User: The target is ribosomal RNA large subunit methyltransferase H from a Bdellovibrionales bacterium: MKIYLYWFPSSKENWLKEFIETYEKKISFYQTFQVEALRVKKAGRESSEIKKEHEEKILLSKIRDSDYVIVFDEKGYSCKDSIEFSQKLVHALESSKQRIVFIIGGAFGLGDKVIERSDMRLSFSKLTYSHQVAMVVGLEQIFRSFTIYKGHPYHNA

The starting design is a 63-residue minibinder: GPTVEDLKKMSNEELMKFLQEAAENASDDDELFYKAIIELLKSPGIDSAQVAAILVEYLNKKQ

Co-folded model of the target and the binder:
Amino acid sequence: MKIYLYWFPSSKENWLKEFIETYEKKISFYQTFQVEALRVKKAGRESSEIKKEHEEKILLSKIRDSDYVIVFDEKGYSCKDSIEFSQKLVHALESSKQRIVFIIGGAFGLGDKVIERSDMRLSFSKLTYSHQVAMVVGLEQIFRSFTIYKGHPYHNA
Amino acid sequence: GPTVEDLKKMSNEELMKFLQEAAENASDDDELFYKAIIELLKSPGIDSAQVAAILVEYLNKKQ
Repeated sequence: MKIYLYWFPSSKENWLKEFIETYEKKISFYQTFQVEALRVKKAGRESSEIKKEHEEKILLSKIRDSDYVIVFDEKGYSCKDSIEFSQKLVHALESSKQRIVFIIGGAFGLGDKVIERSDMRLSFSKLTYSHQVAMVVGLEQIFRSFTIYKGHPYHNA
Repeated sequence: GPTVEDLKKMSNEELMKFLQEAAENASDDDELFYKAIIELLKSPGIDSAQVAAILVEYLNKKQ
């Protein structure tokens, strides 16, 4: 089973590219994993609603009926710890779906159609994170979940 | 100050101390800070959750 993380970068930053590549290697030790940066074609001064609609169309075009879709959204379920988050990941891994697709939306959040399509809606916090912080936290939680799932000695005695 | 090549020679303890001091001071050299983060994350046996927490703190201070 292959796992994807879709996100919408707002700028090109070399450190974040290297950070993503480092976590792709770390997670890929356990499960085939890839981060995919998605981009809205239109440039400039679109309203938040228009940009959110364009991101929604791109996401819906990338998502397959056979995917288990997990969205990170501020109104999602907030896991109490990494153990609970790992249990959510294992639930997705044990599904009959062919891929797991994690989604971090752009600065304006996720459109309703993407949320409705999702199989699971999670939150990192009740507070809004910047998209850079969301990527850092998301990649670490996915990695941590695999270390717990595979019995890695560094997480929990 | 240290170069990127110097960071590659540092122990995990030295890198952690460097990161903690840079995050506290909101260092002017963001590129060096990020390179230290990456080098530490590549090290075997590192607690990546601790490194990620330092990075989140740094990013929040730079807002």

Where do they meet?

Reply: The binder's third and fourth helices lie against a helical surface of the target, where W15, F19, Y23, V133 and V136 offer nonpolar contact and E18, K26 and E140 offer polar partners. All structures and binding outcomes here are computed, not measured. Each mutant is built on, and compared with, the working design, meaning the best binder so far.

User: The binder's I38 rests against the target's E18 and F19. Would I to R at position 38 be a gain or a loss for binding?

Reply: A large predicted loss. No reliable bound arrangement emerges, probably because a long, charged side chain suits F19's ring poorly.

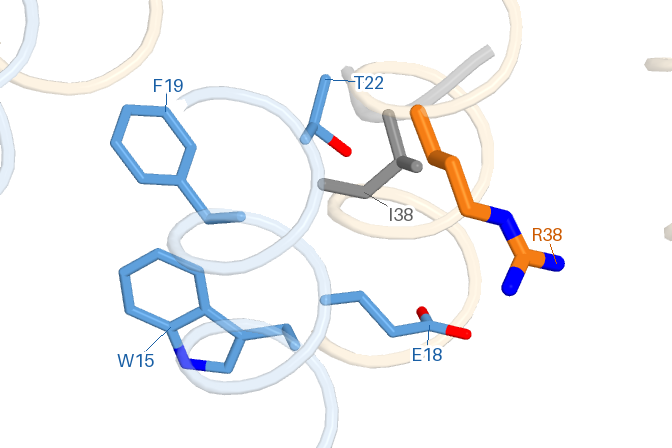
I to R at position 38 near target W15, E18, F19 and T22, with the old side chain gray, the new orange and target residues blue. Dashes in these pictures mark polar contacts in a single prediction; the discussion ignores those that don't recur across predictions.

User: Take I to K at position 37, A to F at 49 and N to Y at 60. I37 grazes target F19, A49's backbone hydrogen-bonds to target E140, and N60 grazes target V133. How does this mutant bind?

Reply: Far more weakly, by prediction, with no trustworthy placement. Charge near F19 could be responsible, but the three mutations cannot be separated.

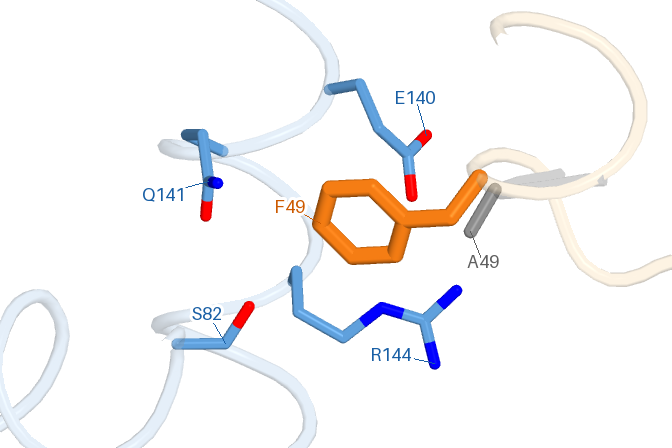
A to F at position 49, near target E140, Q141 and R144.

User: S48 hydrogen-bonds to target E140. How does S to H at position 48 compare in affinity?

Reply: It falls far short in the prediction. The binder sits differently, with H48 against target E18 and F19. The ring probably cannot reproduce serine's compact bond to E140.

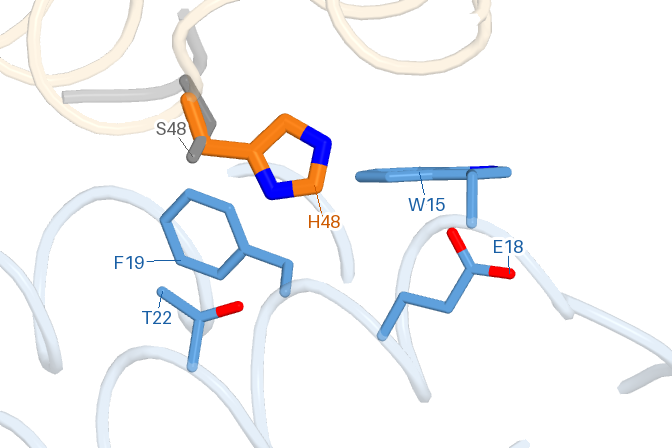
S to H at position 48, with target W15, E18, F19 and T22.

User: Consider Y to I at position 34, K to N at 35 and D to W at 47. Y34 leans on target W15, K35 forms a salt bridge with target E18, and D47 has no lasting contact. Do these favour binding?

Reply: They strongly disfavour predicted binding. The binder shifts, and none of the new residues holds the target. Losing both an aromatic contact and a charge pair may explain it, though no mutation is isolated.

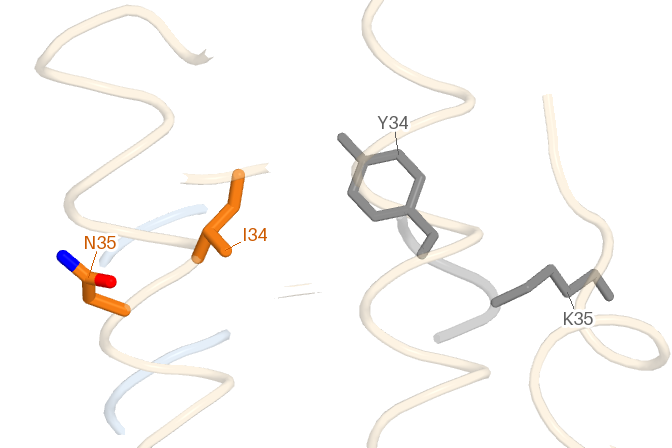
Y to I at position 34 and K to N at 35.

User: A52 sits against target E140. Is A to V at position 52 a gain or a loss, in your view?

Reply: A predicted gain, and this mutant becomes the working design. V52 keeps the E140 contact and also reaches target F19 and V136. Its two extra methyl groups likely fill nonpolar space that alanine leaves empty.

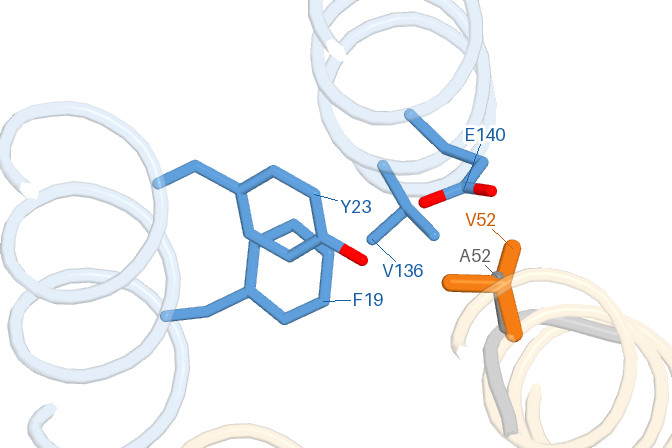
A to V at position 52, among target F19, Y23, V136 and E140.

User: Does S to V at position 48, replacing the serine bonded to target E140, leave the target bound more firmly?

Reply: No, much less firmly in the model, which finds no convincing arrangement. Valine is fairly small but has no hydroxyl, suggesting that the hydrogen bond itself matters.

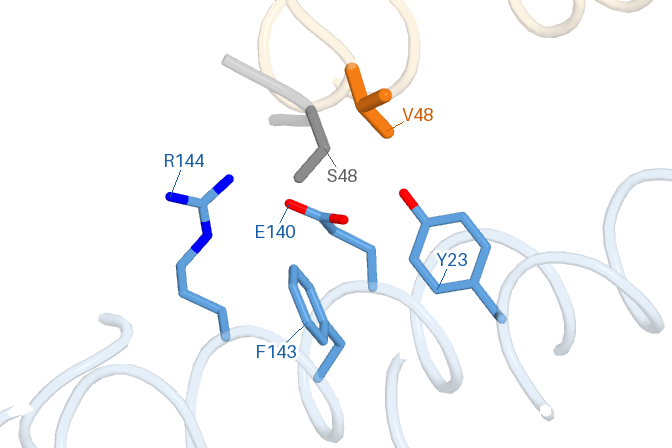
S to V at position 48, near target Y23, E140, F143 and R144.

User: L41 touches target F19 and Y23, and its backbone bonds to target K26. A49's backbone bonds to target E140, while V52 touches target F19, V136 and E140. Would L to Y at position 41, A to K at 49 and V to K at 52 be a gain or a loss?

Reply: A large computed loss, leaving no dependable binding geometry. Burying a lysine at 52 or crowding at 41 could be costly, but this mutant cannot distinguish the causes.

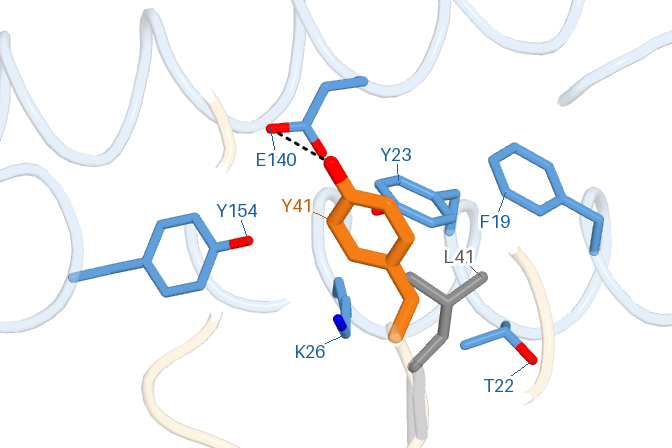
L to Y at position 41, near target F19, T22, Y23 and K26.

User: How does the binder fare with only A to P at position 49, where the backbone bonds to target E140?

Reply: It is predicted to bind about as well as the working design, which stays. Proline has no backbone NH to donate, so that bond disappears, but it lies against target R144. Either the new contact compensates or the bond matters little.

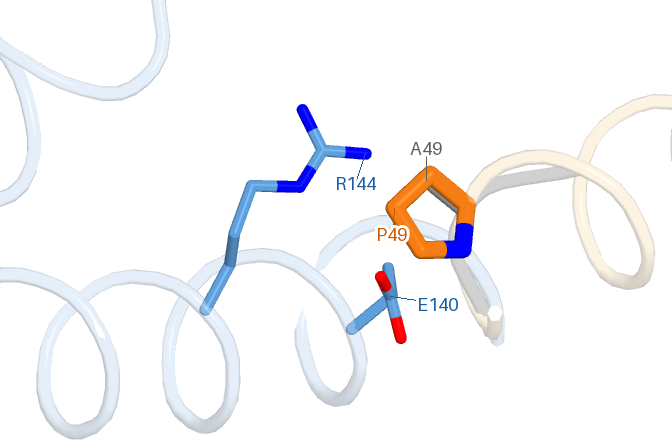
A to P at position 49, beside target E140 and R144.

User: S27 is in a binder loop with no lasting target contact. How does S to M at position 27 compare in affinity?

Reply: It matches closely in the prediction and is not kept. Methionine also stays clear of the target, so its nonpolar surface presumably adds nothing.

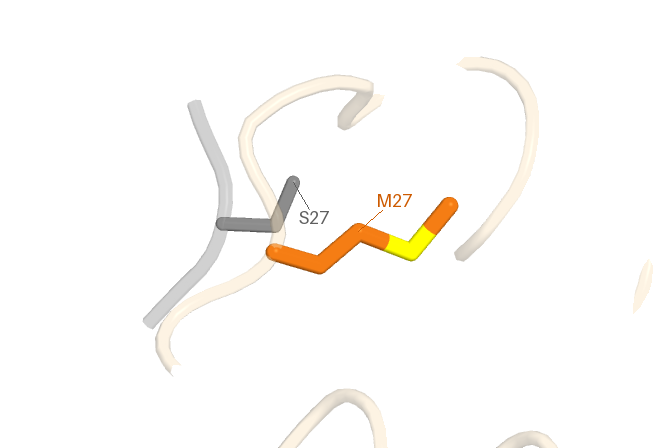
S to M at position 27 of the binder.

User: Does S to K at position 48, exchanging the hydroxyl bonded to target E140 for a positive charge, favour binding?

Reply: It strongly disfavours modelled binding, and no credible placement remains. Lysine can pair with glutamate, but is probably too long here. Together with histidine and valine, it suggests a need for a short hydrogen-bond donor.

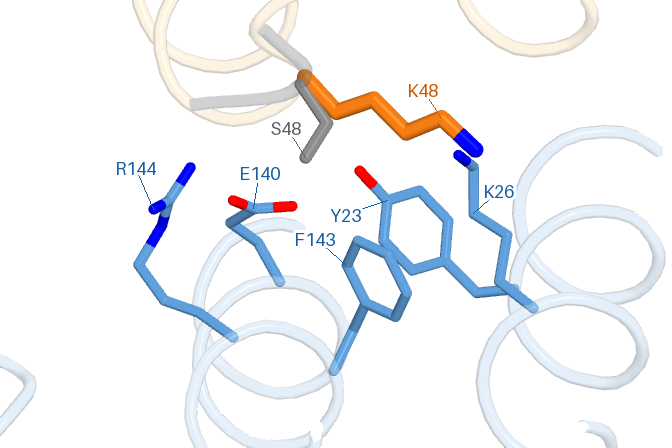
S to K at position 48, near target Y23, K26, E140 and R144.

User: Y34 touches target W15, V52 touches target F19, V136 and E140, and Q63 has no stable partner. Is Y to I at position 34, V to F at 52 and Q to L at 63 a gain or a loss?

Reply: A predicted loss. The binder repositions, I34 and F52 make no lasting contact, and L63 only brushes target N156. Phenylalanine may overfill valine's space, although losing Y34 could also matter.

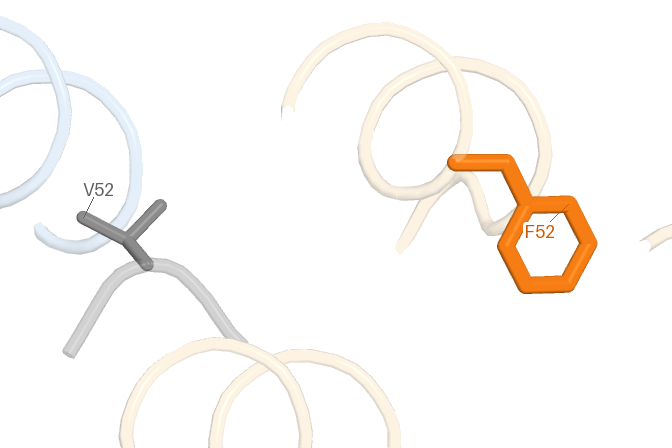
V to F at position 52 of the binder.

User: L41 contacts target F19, Y23 and K26, L59 lies on target W15 and V133, and Q63 is free. Does L to M at position 41, L to F at 59 and Q to N at 63 leave the target bound more firmly?

Reply: No, far less firmly, as computed. M41 retains only Y23, F59 keeps both partners, and N63 stays free. The binder's I37 gains contact with target F19 while V52 loses it. Disturbed packing around F19 is plausible, without one mutation clearly responsible.

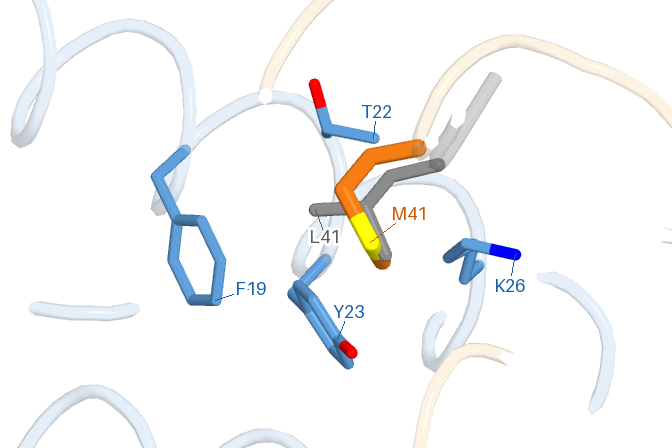
L to M at position 41, near target F19, T22, Y23 and K26.

User: Would L to Y at position 41 alone, replacing the leucine against target F19, Y23 and K26, be a gain or a loss?

Reply: A large predicted loss. Y41 touches target F19, T22, Y23 and K26 and hydrogen-bonds to Y23, yet the backbone bond to K26 goes and the binder's V52 loses F19. As may happen with methionine, a longer side chain seems to disturb the neighbouring fit.

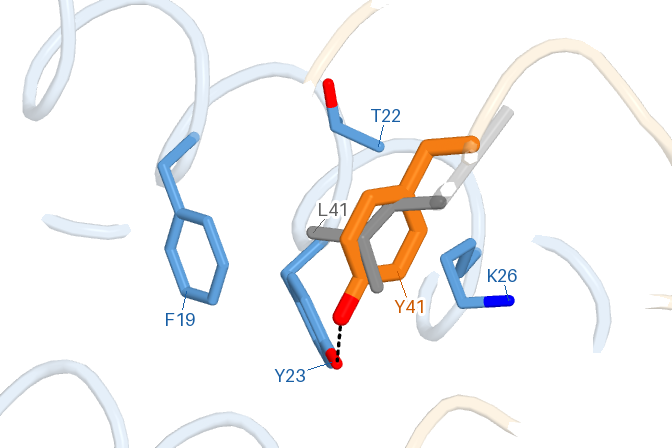
L to Y at position 41, beside target F19, T22, Y23 and K26.

User: D30, E39 and E57 have no lasting target contacts. How does the binder fare with D to S at position 30, E to I at 39 and E to K at 57?

Reply: It is predicted to bind more tightly and becomes the working design. None of the new residues engages the target, so contacts do not explain this. Reduced negative charge or a steadier fold might contribute, but no single mutation can be credited.

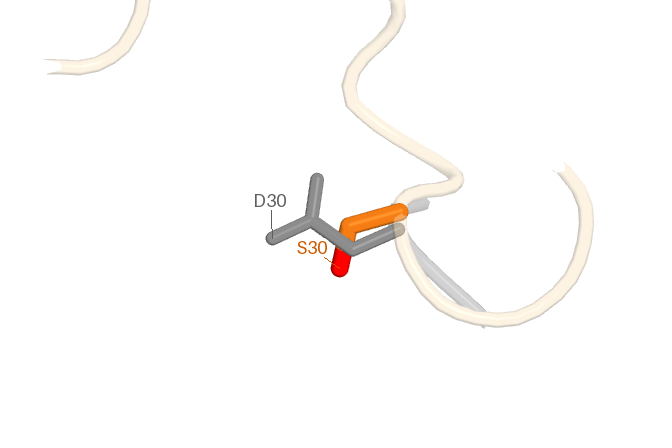
D to S at position 30 of the binder.

User: How does A to Y at position 49, at the backbone bond to target E140, compare in affinity?

Reply: Predicted affinity is about level, so the working design stands. Y49 preserves the bond and lies against target R144. Since proline is also tolerated, this position apparently has room for varied shapes.

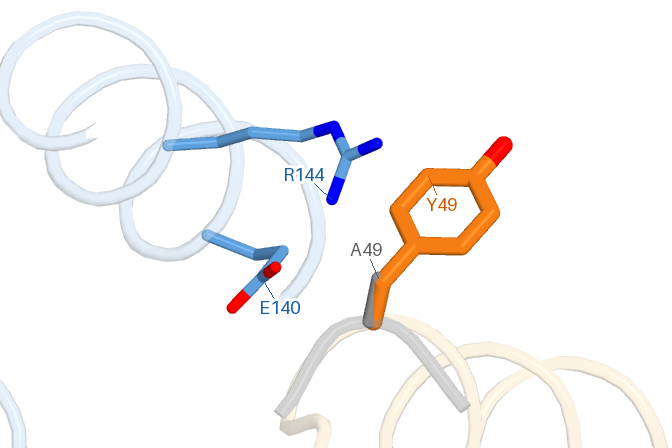
A to Y at position 49, beside target E140 and R144.

User: A36 and Q50 lack stable target contacts, and N60 grazes target V133. Do A to G at position 36, Q to K at 50 and N to H at 60 favour binding?

Reply: They neither favour nor disfavour predicted binding, and are not kept. G36 and K50 remain unengaged, and H60 only skims target Y129 and V133, probably too lightly to matter.

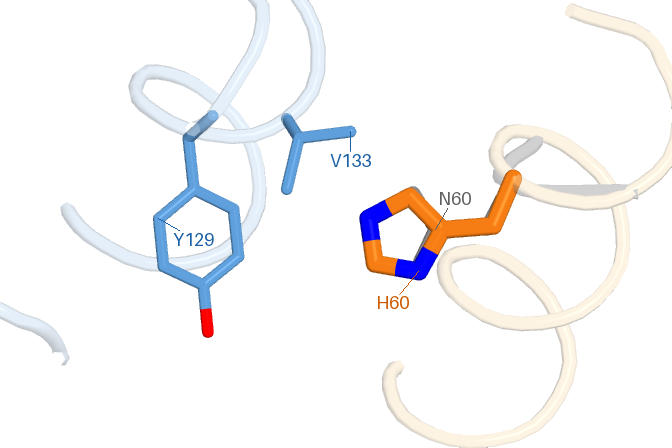
N to H at position 60, near target Y129 and V133.

User: I38 rests on target E18 and F19. Is I to L at position 38 a gain or a loss?

Reply: Seemingly a wash in the prediction, so isoleucine stays. L38 keeps both contacts and adds target W15. Unlike arginine, leucine preserves the size and nonpolar character this spot appears to need.

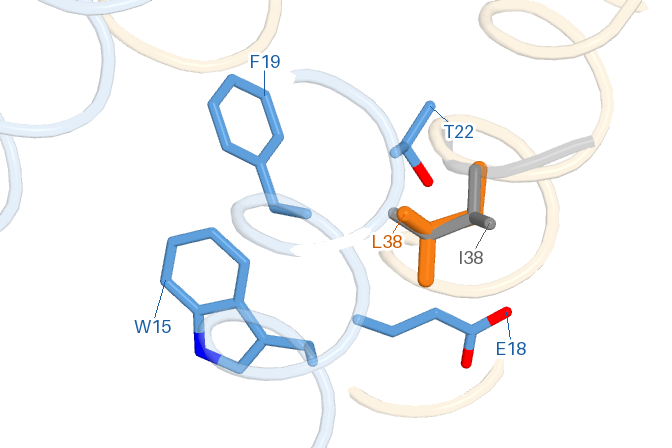
I to L at position 38, beside target W15, E18, F19 and T22.

User: Y34 touches target W15, V52 touches target F19, V136 and E140, and L55 touches target W15, F19 and V136. Does Y to W at position 34, V to N at 52 and L to I at 55 leave the target bound more firmly?

Reply: No, much less firmly in the model. W34 still meets W15, but I55 loses it. N52 keeps V136 and E140 and hydrogen-bonds to target Y23, but loses F19. Poorer nonpolar packing likely outweighs the new bond, though the mutations' shares are unknown.

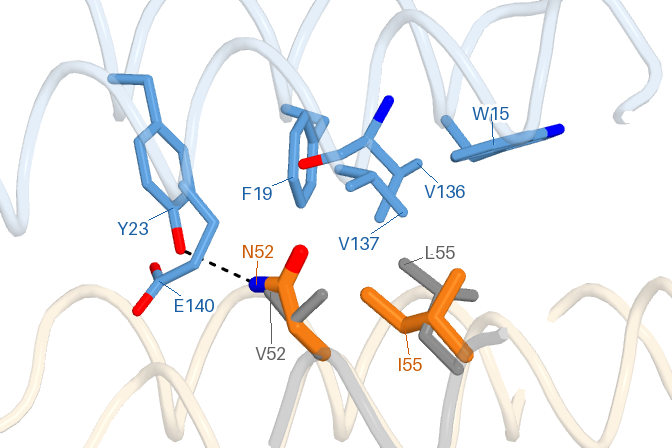
V to N at position 52 and L to I at 55, near target W15, F19, Y23, V136 and E140.

User: Which design is best overall?

Reply: The one carrying S30, I39, V52 and K57, predicted to bind far better than the start: GPTVEDLKKMSNEELMKFLQEAAENASDDSELFYKAIIILLKSPGIDSAQVVAILVKYLNKKQ

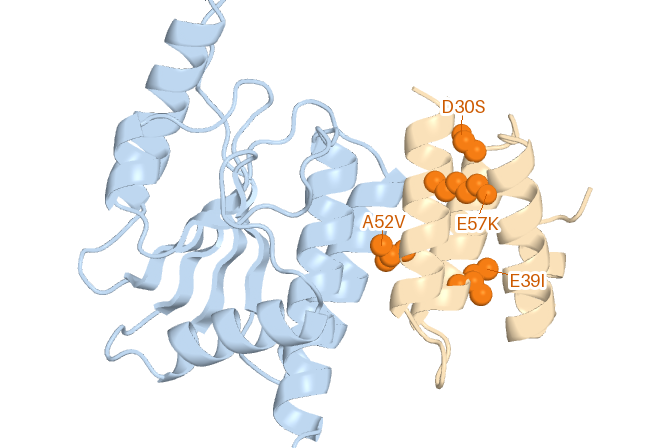
The final complex, with the target pale blue, the binder pale orange and side chains that differ from the start as orange spheres.

User: What does this target want from a binder?

Reply: The predictions favour closely fitted nonpolar side chains over the target's W15, F19, Y23, V133 and V136. On the binder, that means isoleucine or leucine at 38, leucine at 41 and valine at 52, supported by Y34, L55, V56 and L59, which are not tested individually.

Among polar contacts, they favour serine at 48, bonded to target E140. The final, confidently modelled interface also pairs the binder's K35 with target E18 and its D47 with target R144. Position 49 accepts alanine, proline or tyrosine.

They argue against arginine at 38, tyrosine at 41 and replacing S48. Bulky, polar or charged residues at 52 also look unfavourable, though they appear only alongside other mutations. Extra contacts seem worth little when they disturb the fit around target F19.